The target was a 4Fe-4S domain-containing protein.

Target sequence: MEKEGVEIVAKLMAVAGRTAPKAHGKDFIVIKILDENEKERLVEGMRETSEKIGFKFLLRDANNVVDSDKVILVGVKGKETANLDCKACGFTCEENKNTLVEGYGFKGPLCAIRLVDLGITIGSMVKVANDLCVDNRVMFSIGVGAINAGLIDTEIAFGIPLSAKGKNIYFDRKHHK

Starting minibinder sequence: HHLFEDLYGRASLRRIVRHFEAFIRAMERVEADDGGPLRPIVRRAVRLNQRAVREIKRFLRNH

The two are predicted to dock like this:
């Protein structure tokens, strides 16, 4: 019963993310609710990425994903520039489009305006989860694993695991430090 | 000219403040790993976003 409730909240979060304001009304946000099979692929992807880049916090966060009821992904097509040539990303928009730099679990440069849209979208989504009392935590590590596993087609992403347990498992992690 | 008004329109600014504040709170709740490489970056990002929120709020009070 609670697991179905968490799934309903994930769907409401997707609506909130879709309706969040985007610069000039241009929407490059990608939102995806994982099924159980995809959640298993995510855990595998996080563990593989941890081996490749040596970041053990990916393993800690993979354990939270295993224990979660649902995971929602949110990313942005950050190479779709706002065409302002503002250089907030460090480049003109033409340079941005023609440059590829490998980052920590993302490919840059990314348009700063699209990253602002991503932050606004995430805030809109977590407000819904928090207002409906669903335990959650925004995790960059999930985004990294998801991109590596081919679960989301964006240059950068976050994941938001959701649960309805008698304990908030995302902030009780003293054994995972 | 105010950048956020130009990008999002005045009608959206109060909603954007609420969403940024929720995002900031979500990031502040991220427990930093001892010795983790992202902790100083997260703290700096939080401070910069708090400044952005203060600037938008100031704009809304004066207009």
């Amino acid at each position: 019963m609670e697991k179905e409730g968490v799934e309903i909240v994930a769907k409401l979060m997707a609506v909130a993310g879709r309706t969040a304001p985007k610069a000039h009304g241009k929407d490059f946000i990608v939102i995806k609710i994982l099924d159980e099979n995809e959640k298993e692929r995510l855990v595998e992807g996080m563990r593989e990425t941890s081996e490749k880049i040596g970041f053990k916090f990916l393993l800690r966060d993979a354990n939270n994903v295993v224990d979660s009821d649902k995971v929602i992904l949110v990313g942005v097509k950050g190479k779709e520039t706002a065409n302002l040539d503002c250089k907030a990303c460090g480049f003109t928009c033409e340079e941005n489009k023609n440059t590829l730099v490998e980052g920590y679990g993302f490919k840059g440069p990314l348009c700063a305006i699209r990253l602002v849209d991503l932050g606004i979208t995430i805030g809109s989504m977590v407000k819904v989860a928090n207002d409906l009392c669903v335990d959650n935590r925004v995790m960059f590590s999930i985004g990294v694993g998801a991109i590596n596993a081919g679960l989301i087609d964006t240059e950068i992403a976050f994941g938001i695991p959701l649960s309805a347990k008698g304990k908030n498992i995302y902030f009780d992690r003293k054994h995972h430090k | 000219h105010h950048l956020f008004e130009d990008l999002y329109g005045r009608a959206s600014l109060r909603r954007i403040v609420r969403h940024f504040e929720a995002f900031i709170r979500a990031m502040e709740r991220v427990e930093a790993d001892d010795g983790g490489p992202l902790r100083p970056i997260v703290r700096r990002a939080v401070r910069l976003n708090q400044r952005a929120v203060r600037e938008i709020k100031r704009f809304l009070r004066n207009h």

All statements about binding rest on computed assessments of predicted structures, not on measurements.

The first step made the substitution Y8M in helix 1, after which the binder was predicted to grip the target more loosely than the starting design did. Y8 had rested against target P21, K22, A23, V116 and I120 and hydrogen-bonded to target D117. Methionine offers neither the ring nor the hydroxyl, a plausible reason for the loss, although the variant could not be placed reliably on the target. Y8 was retained.

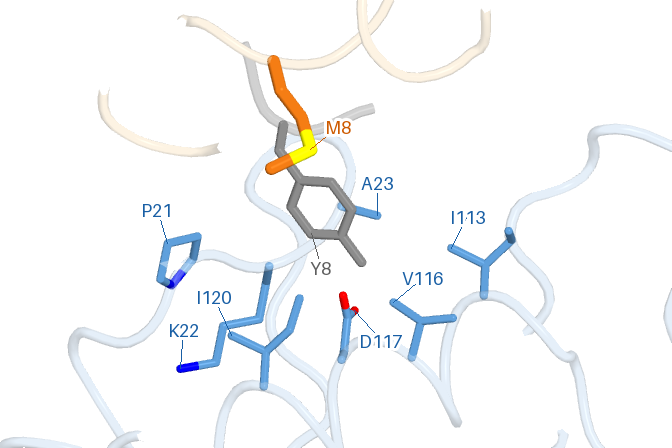
Y8M beside target P21, K22, A23, V116, D117 and I120, with the old side chain in gray, the new one in orange and target residues in blue. Here and below, any dashes link polar atoms that lie close in one sampled model; the text follows the consensus of the predictions, so the two can differ.

The next substitution, D33A in helix 2, was computed to be neutral for binding. D33 had only grazed target R60, whereas alanine met target F171 and formed a backbone hydrogen bond with R173. Binder D34 gained a salt bridge to target R137, but binder R29 lost its backbone hydrogen bond to that residue. These and other exchanges may have offset one another, and D33 stayed.

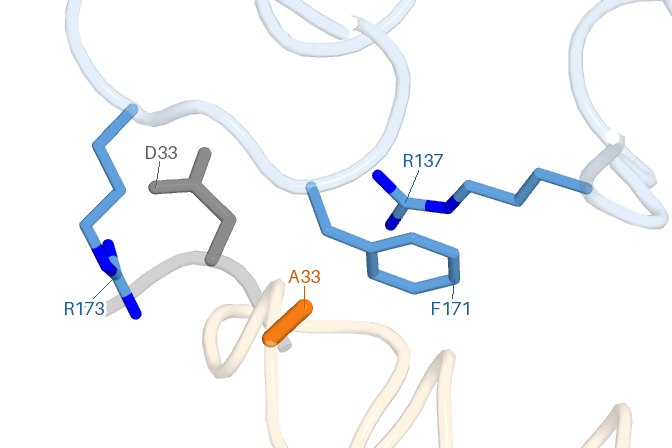
D33A with target R137, F171 and R173.

L38F, in the loop between helices 2 and 3, was expected to leave the strength of the complex essentially unchanged. Leucine had touched target F57, and the larger ring also reached Y104, F140, S141 and V144. The contacts did not explain why this broader, mostly nonpolar footprint brought no advantage. The substitution was not kept.

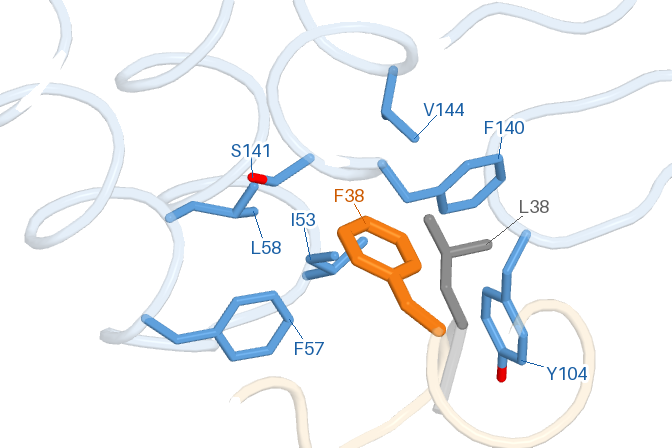
L38F among target F57, Y104, F140, S141 and V144.

A variant combining F23N and R29I in helix 2 showed weaker predicted binding than the starting design and was dropped. F23 had lain against target G119 and I122, while R29 had contacted target F171 and made a backbone hydrogen bond with R137. No dependable bound arrangement emerged for the variant. Exchanging an interface ring for a small polar amide was a likely cost, but the step did not separate the two substitutions.

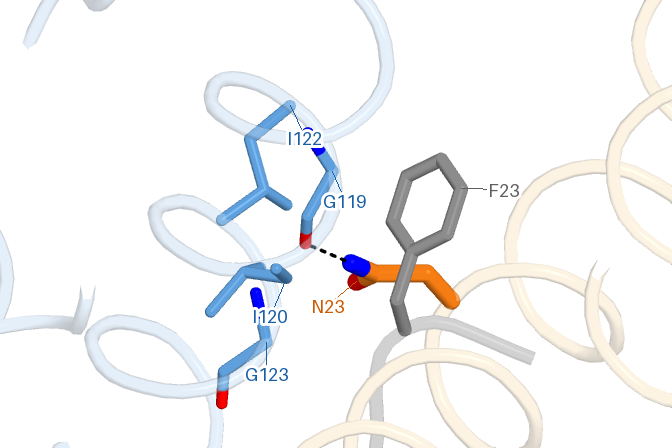
F23N with target G119, I120, I122 and G123.

Once F4L was made in helix 1, the modelled binder held the target more loosely than the starting design did. F4 had made only marginal contact with target V116, and the variant's position on the target was uncertain, so the contacts offered little explanation. The ring may have supported the binder's own fold, and it was retained.

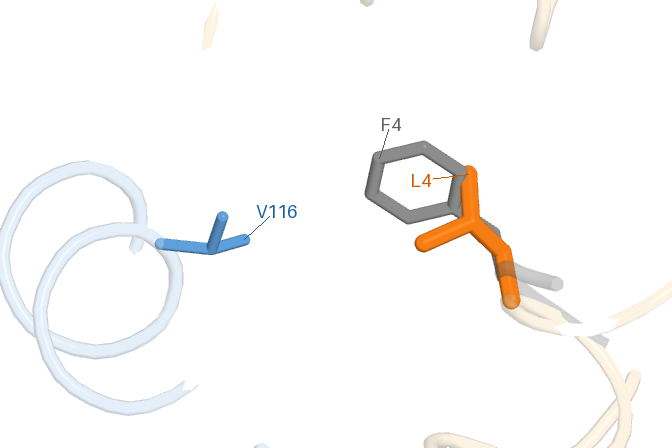
F4L near target V116.

For R29L alone, in helix 2, the computed effect on binding was neutral. Leucine preserved both the contact with target F171 and the backbone hydrogen bond with target R137, suggesting that neither needed the arginine's charge. This tolerance pointed to F23N as the likelier problem in the earlier pair, although leucine and isoleucine need not behave alike. R29L was not carried forward.

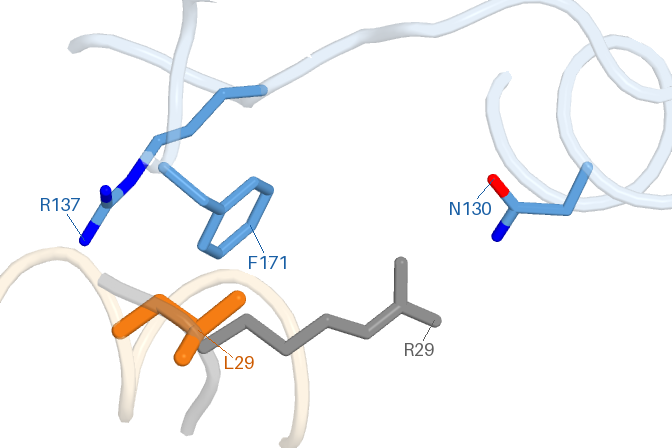
R29L with target N130, R137 and F171.

A45I, in helix 3, was expected to strengthen the complex greatly. Alanine had made no consistent contact, whereas isoleucine reached target L115 and F158, probably filling a hydrophobic space that a methyl group could not. Elsewhere, binder R15 and H19 gained hydrogen bonds to the target's A16 backbone and S124, respectively, while some packing against target V116 and I120 was lost. This variant became the best design so far.

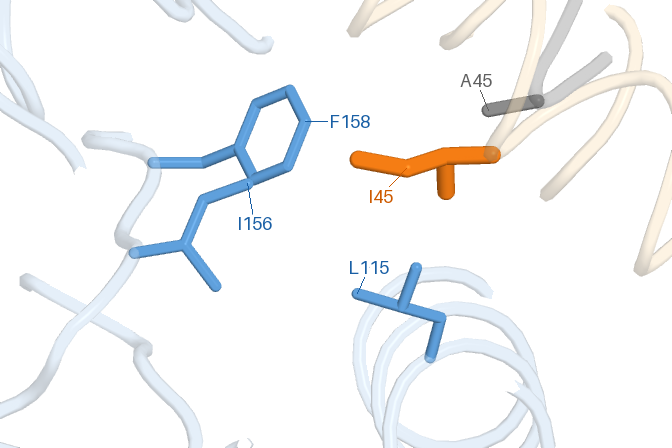
A45I with target L115, I156 and F158.

On that background, the N49F variant in helix 3 showed weaker predicted binding than the best design so far. Asparagine had hydrogen-bonded to the backbone of target L115. Phenylalanine instead lay against target G119, and the binder shifted, losing the hydrogen bonds just gained by its R15 and H19. A bulky ring this close to the target helix may have forced the rearrangement. N49 was kept.

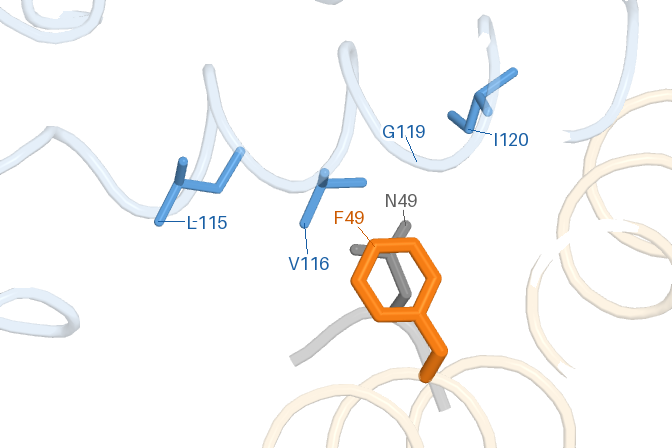
N49F with target L115, V116, G119 and I120.

With R39P in the loop before helix 3, the binder was predicted to grip the target far more tightly than the best design so far. Arginine had found no lasting partner on the target, while proline settled against target F140. Binder Y8 and F20 regained contact with target V116, although the hydrogen bonds to target A16 and S124 were lost. Proline pairs well with aromatic rings and restricts the backbone, so it may have both added packing and steadied the loop. R39P was carried forward with A45I.

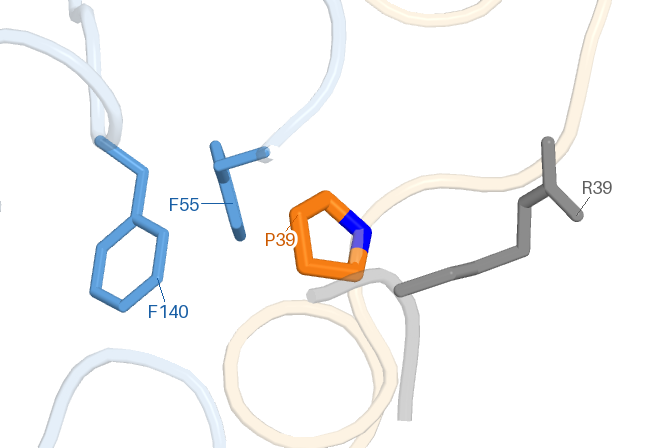
R39P near target F55 and F140.

The following step, P39Y at the same loop position, was computed to destabilize binding. Tyrosine maintained the contact with target F140 and added F57, but binder Y8 and F20 lost target V116, and binder H19 lost target I120. Since a larger side chain touching the same ring did worse, proline's benefit probably involved loop geometry or its compact shape. P39 remained.

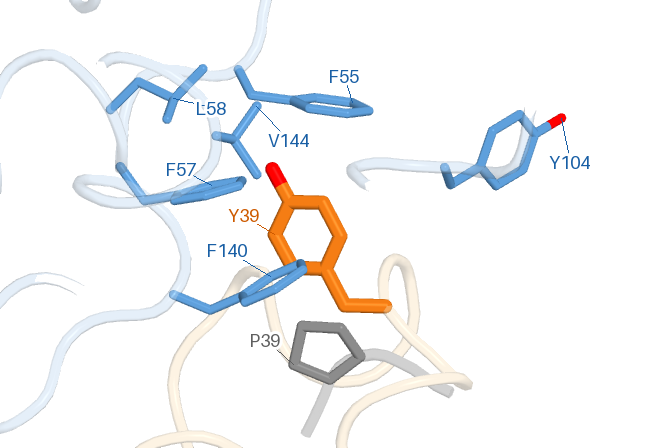
P39Y among target F55, F57, Y104 and F140.

I41V, in helix 3, was expected to leave the complex about as stable as before. Isoleucine had sat among target F106, L110, F140 and I156, and the shorter valine reached all of these except L110. That contact appeared dispensable as long as a branched nonpolar side chain covered the rest of the patch. The design kept I41.

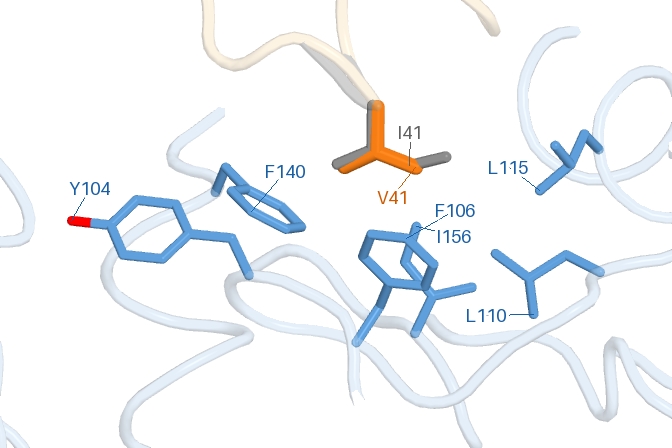
I41V with target F106, L110, F140 and I156.

The N49W variant in helix 3 showed far weaker predicted binding than the best design so far and was discarded. In this background, asparagine had only brushed target L115, V116, G119 and I120. Tryptophan pressed against G119 and hydrogen-bonded to the L115 backbone, but binder I41 lost target L110 and I156, and binder D6 lost its hydrogen bond to target H24. As with N49F, a large ring here seemed to gain local contact at the expense of the fit elsewhere.

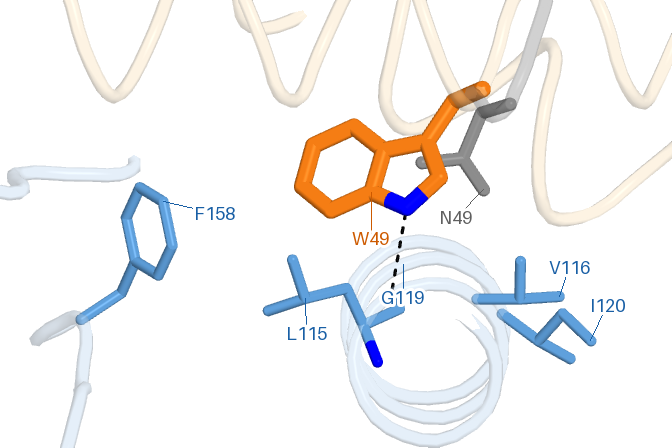
N49W with target L115, V116, G119, I120 and F158.

After I41W and I45T were introduced together in helix 3, the modelled grip was looser than that of the best design so far. W41 lacked the isoleucine's contact with target L110, and T45 still touched target L115 but no longer F158. Because I41V had lost L110 without evident cost, the smaller, more polar residue at position 45 was a reasonable suspect, though tryptophan's bulk could also have contributed. Neither substitution was kept.

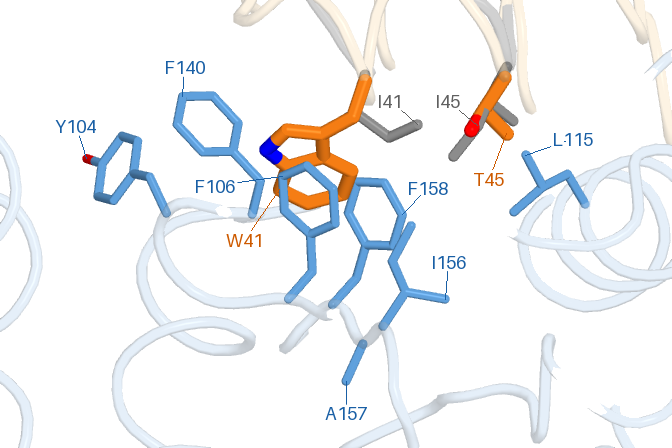
I41W and I45T among target F106, L115, F140, I156 and F158.

The pair F20Y and F23S, in helix 2, was computed to be destabilizing for binding. Y20 preserved the contacts with target V116 and I120, added G119 and hydrogen-bonded to the V116 backbone. S23 hydrogen-bonded to the backbone of target G119 but gave up the ring's packing against G119 and I122. The result was consistent with a need for nonpolar bulk at position 23, although a penalty from Y20 could not be excluded. Both were set aside.

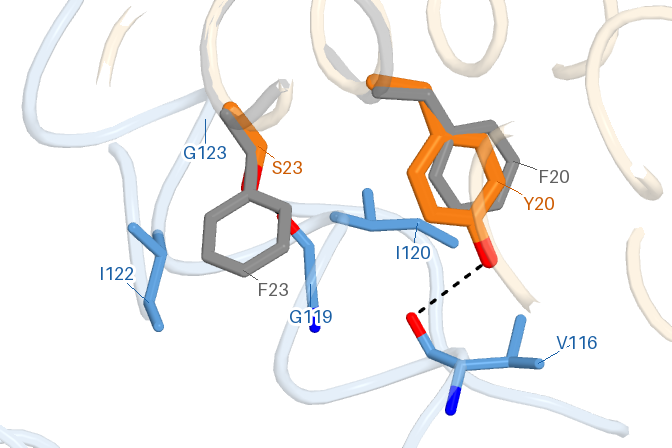
F20Y and F23S with target V116, G119, I120, I122 and G123.

R44Y, in helix 3, was expected to make little difference to the strength of the complex. Both side chains hydrogen-bonded to the backbone of target A88. Tyrosine also touched target L115, but binder I41 lost target L110 and I156, which may have cancelled any gain. R44 stayed in place.

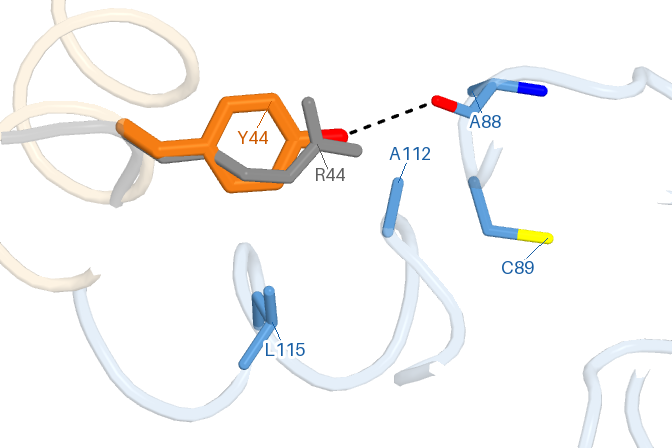
R44Y with target A88, C89, A112 and L115.

The H19Y variant in helix 2 showed predicted binding on par with the best design so far. Histidine had lain against target I120 and S124, and tyrosine extended this to P21 and K127. Meanwhile, binder R15 lost its hydrogen bonding to target T19. Added packing apparently balanced lost polar contact, and the substitution was not adopted.

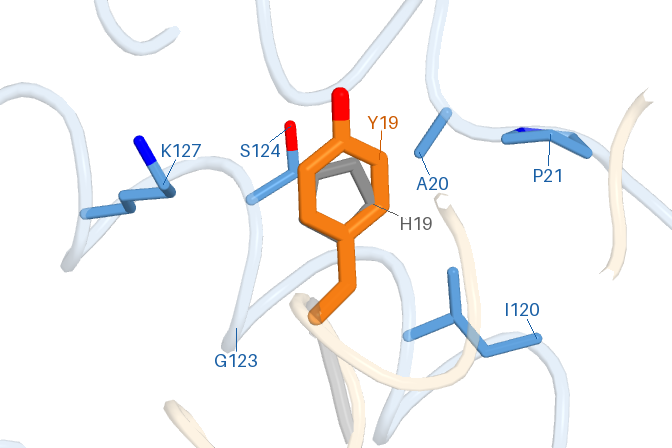
H19Y with target P21, I120, S124 and K127.

Once I16V and F20S were made together in helix 2, the binder was predicted to hold the target more tightly than the best design so far. Valine preserved the isoleucine's contacts with target P21 and I120. Serine only skimmed target I120, where F20 had covered both V116 and I120. Binder N49 gained packing against target G119, and binder R15 lost its hydrogen bond to the target T19 side chain. Reduced bulk may have let the helices seat better, but the contacts did not clearly explain the gain, and neither substitution was tested alone. Both were kept.

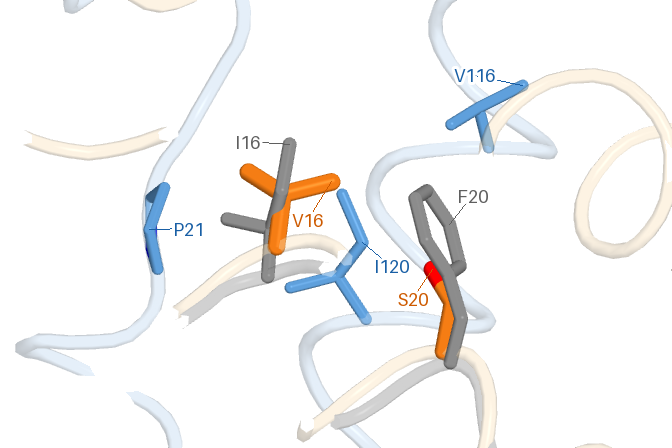
I16V and F20S with target P21, V116 and I120.

The best design overall carried I16V, F20S, R39P and A45I. It was predicted to bind far better than the starting design, and its interface was modelled with confidence.

Final sequence: HHLFEDLYGRASLRRVVRHSEAFIRAMERVEADDGGPLPPIVRRIVRLNQRAVREIKRFLRNH

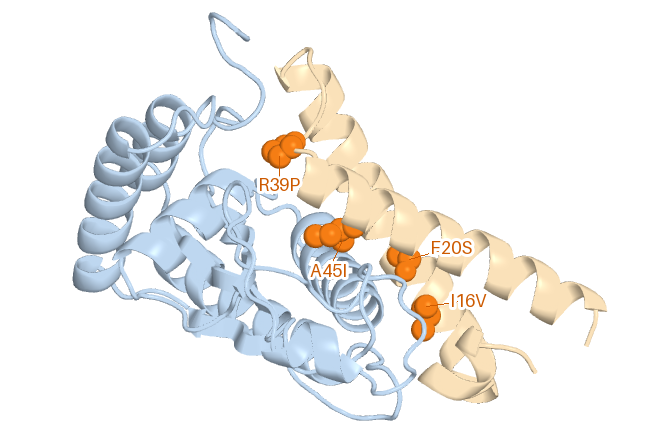
The whole final complex, with the target in pale blue, the binder in pale orange and the side chains that differ from the start as orange spheres.

For this target, the predictions favored well-fitted nonpolar side chains on the surface formed by target F106, L115, F140, I156 and F158. The clearest preferences were for isoleucine at binder position 45, reaching target L115 and F158, and proline at position 39, against target F140. Position 41 accepted either isoleucine or valine. Elsewhere, the favored binder kept aromatic Y8 against target P21 to A23, hydrogen-bonded to D117, and aromatic F23 over target G119 and I122, although the evidence for F23 came only from paired substitutions. Binder L7 added packing near target H24, acidic binder D33 and D34 paired with target R137, and the smaller V16 and S20 were favored in combination near target I120.

The predictions argued against large rings at binder position 49, tyrosine in place of P39, and the ring-removing substitutions F4L and Y8M. Variants that included a small polar residue at position 23 or 45 also fared worse. Larger or newly aromatic side chains at positions 19, 38 and 44 touched more of the target without improving predicted binding, so added bulk appeared useful only where it filled an available space without costing as much elsewhere.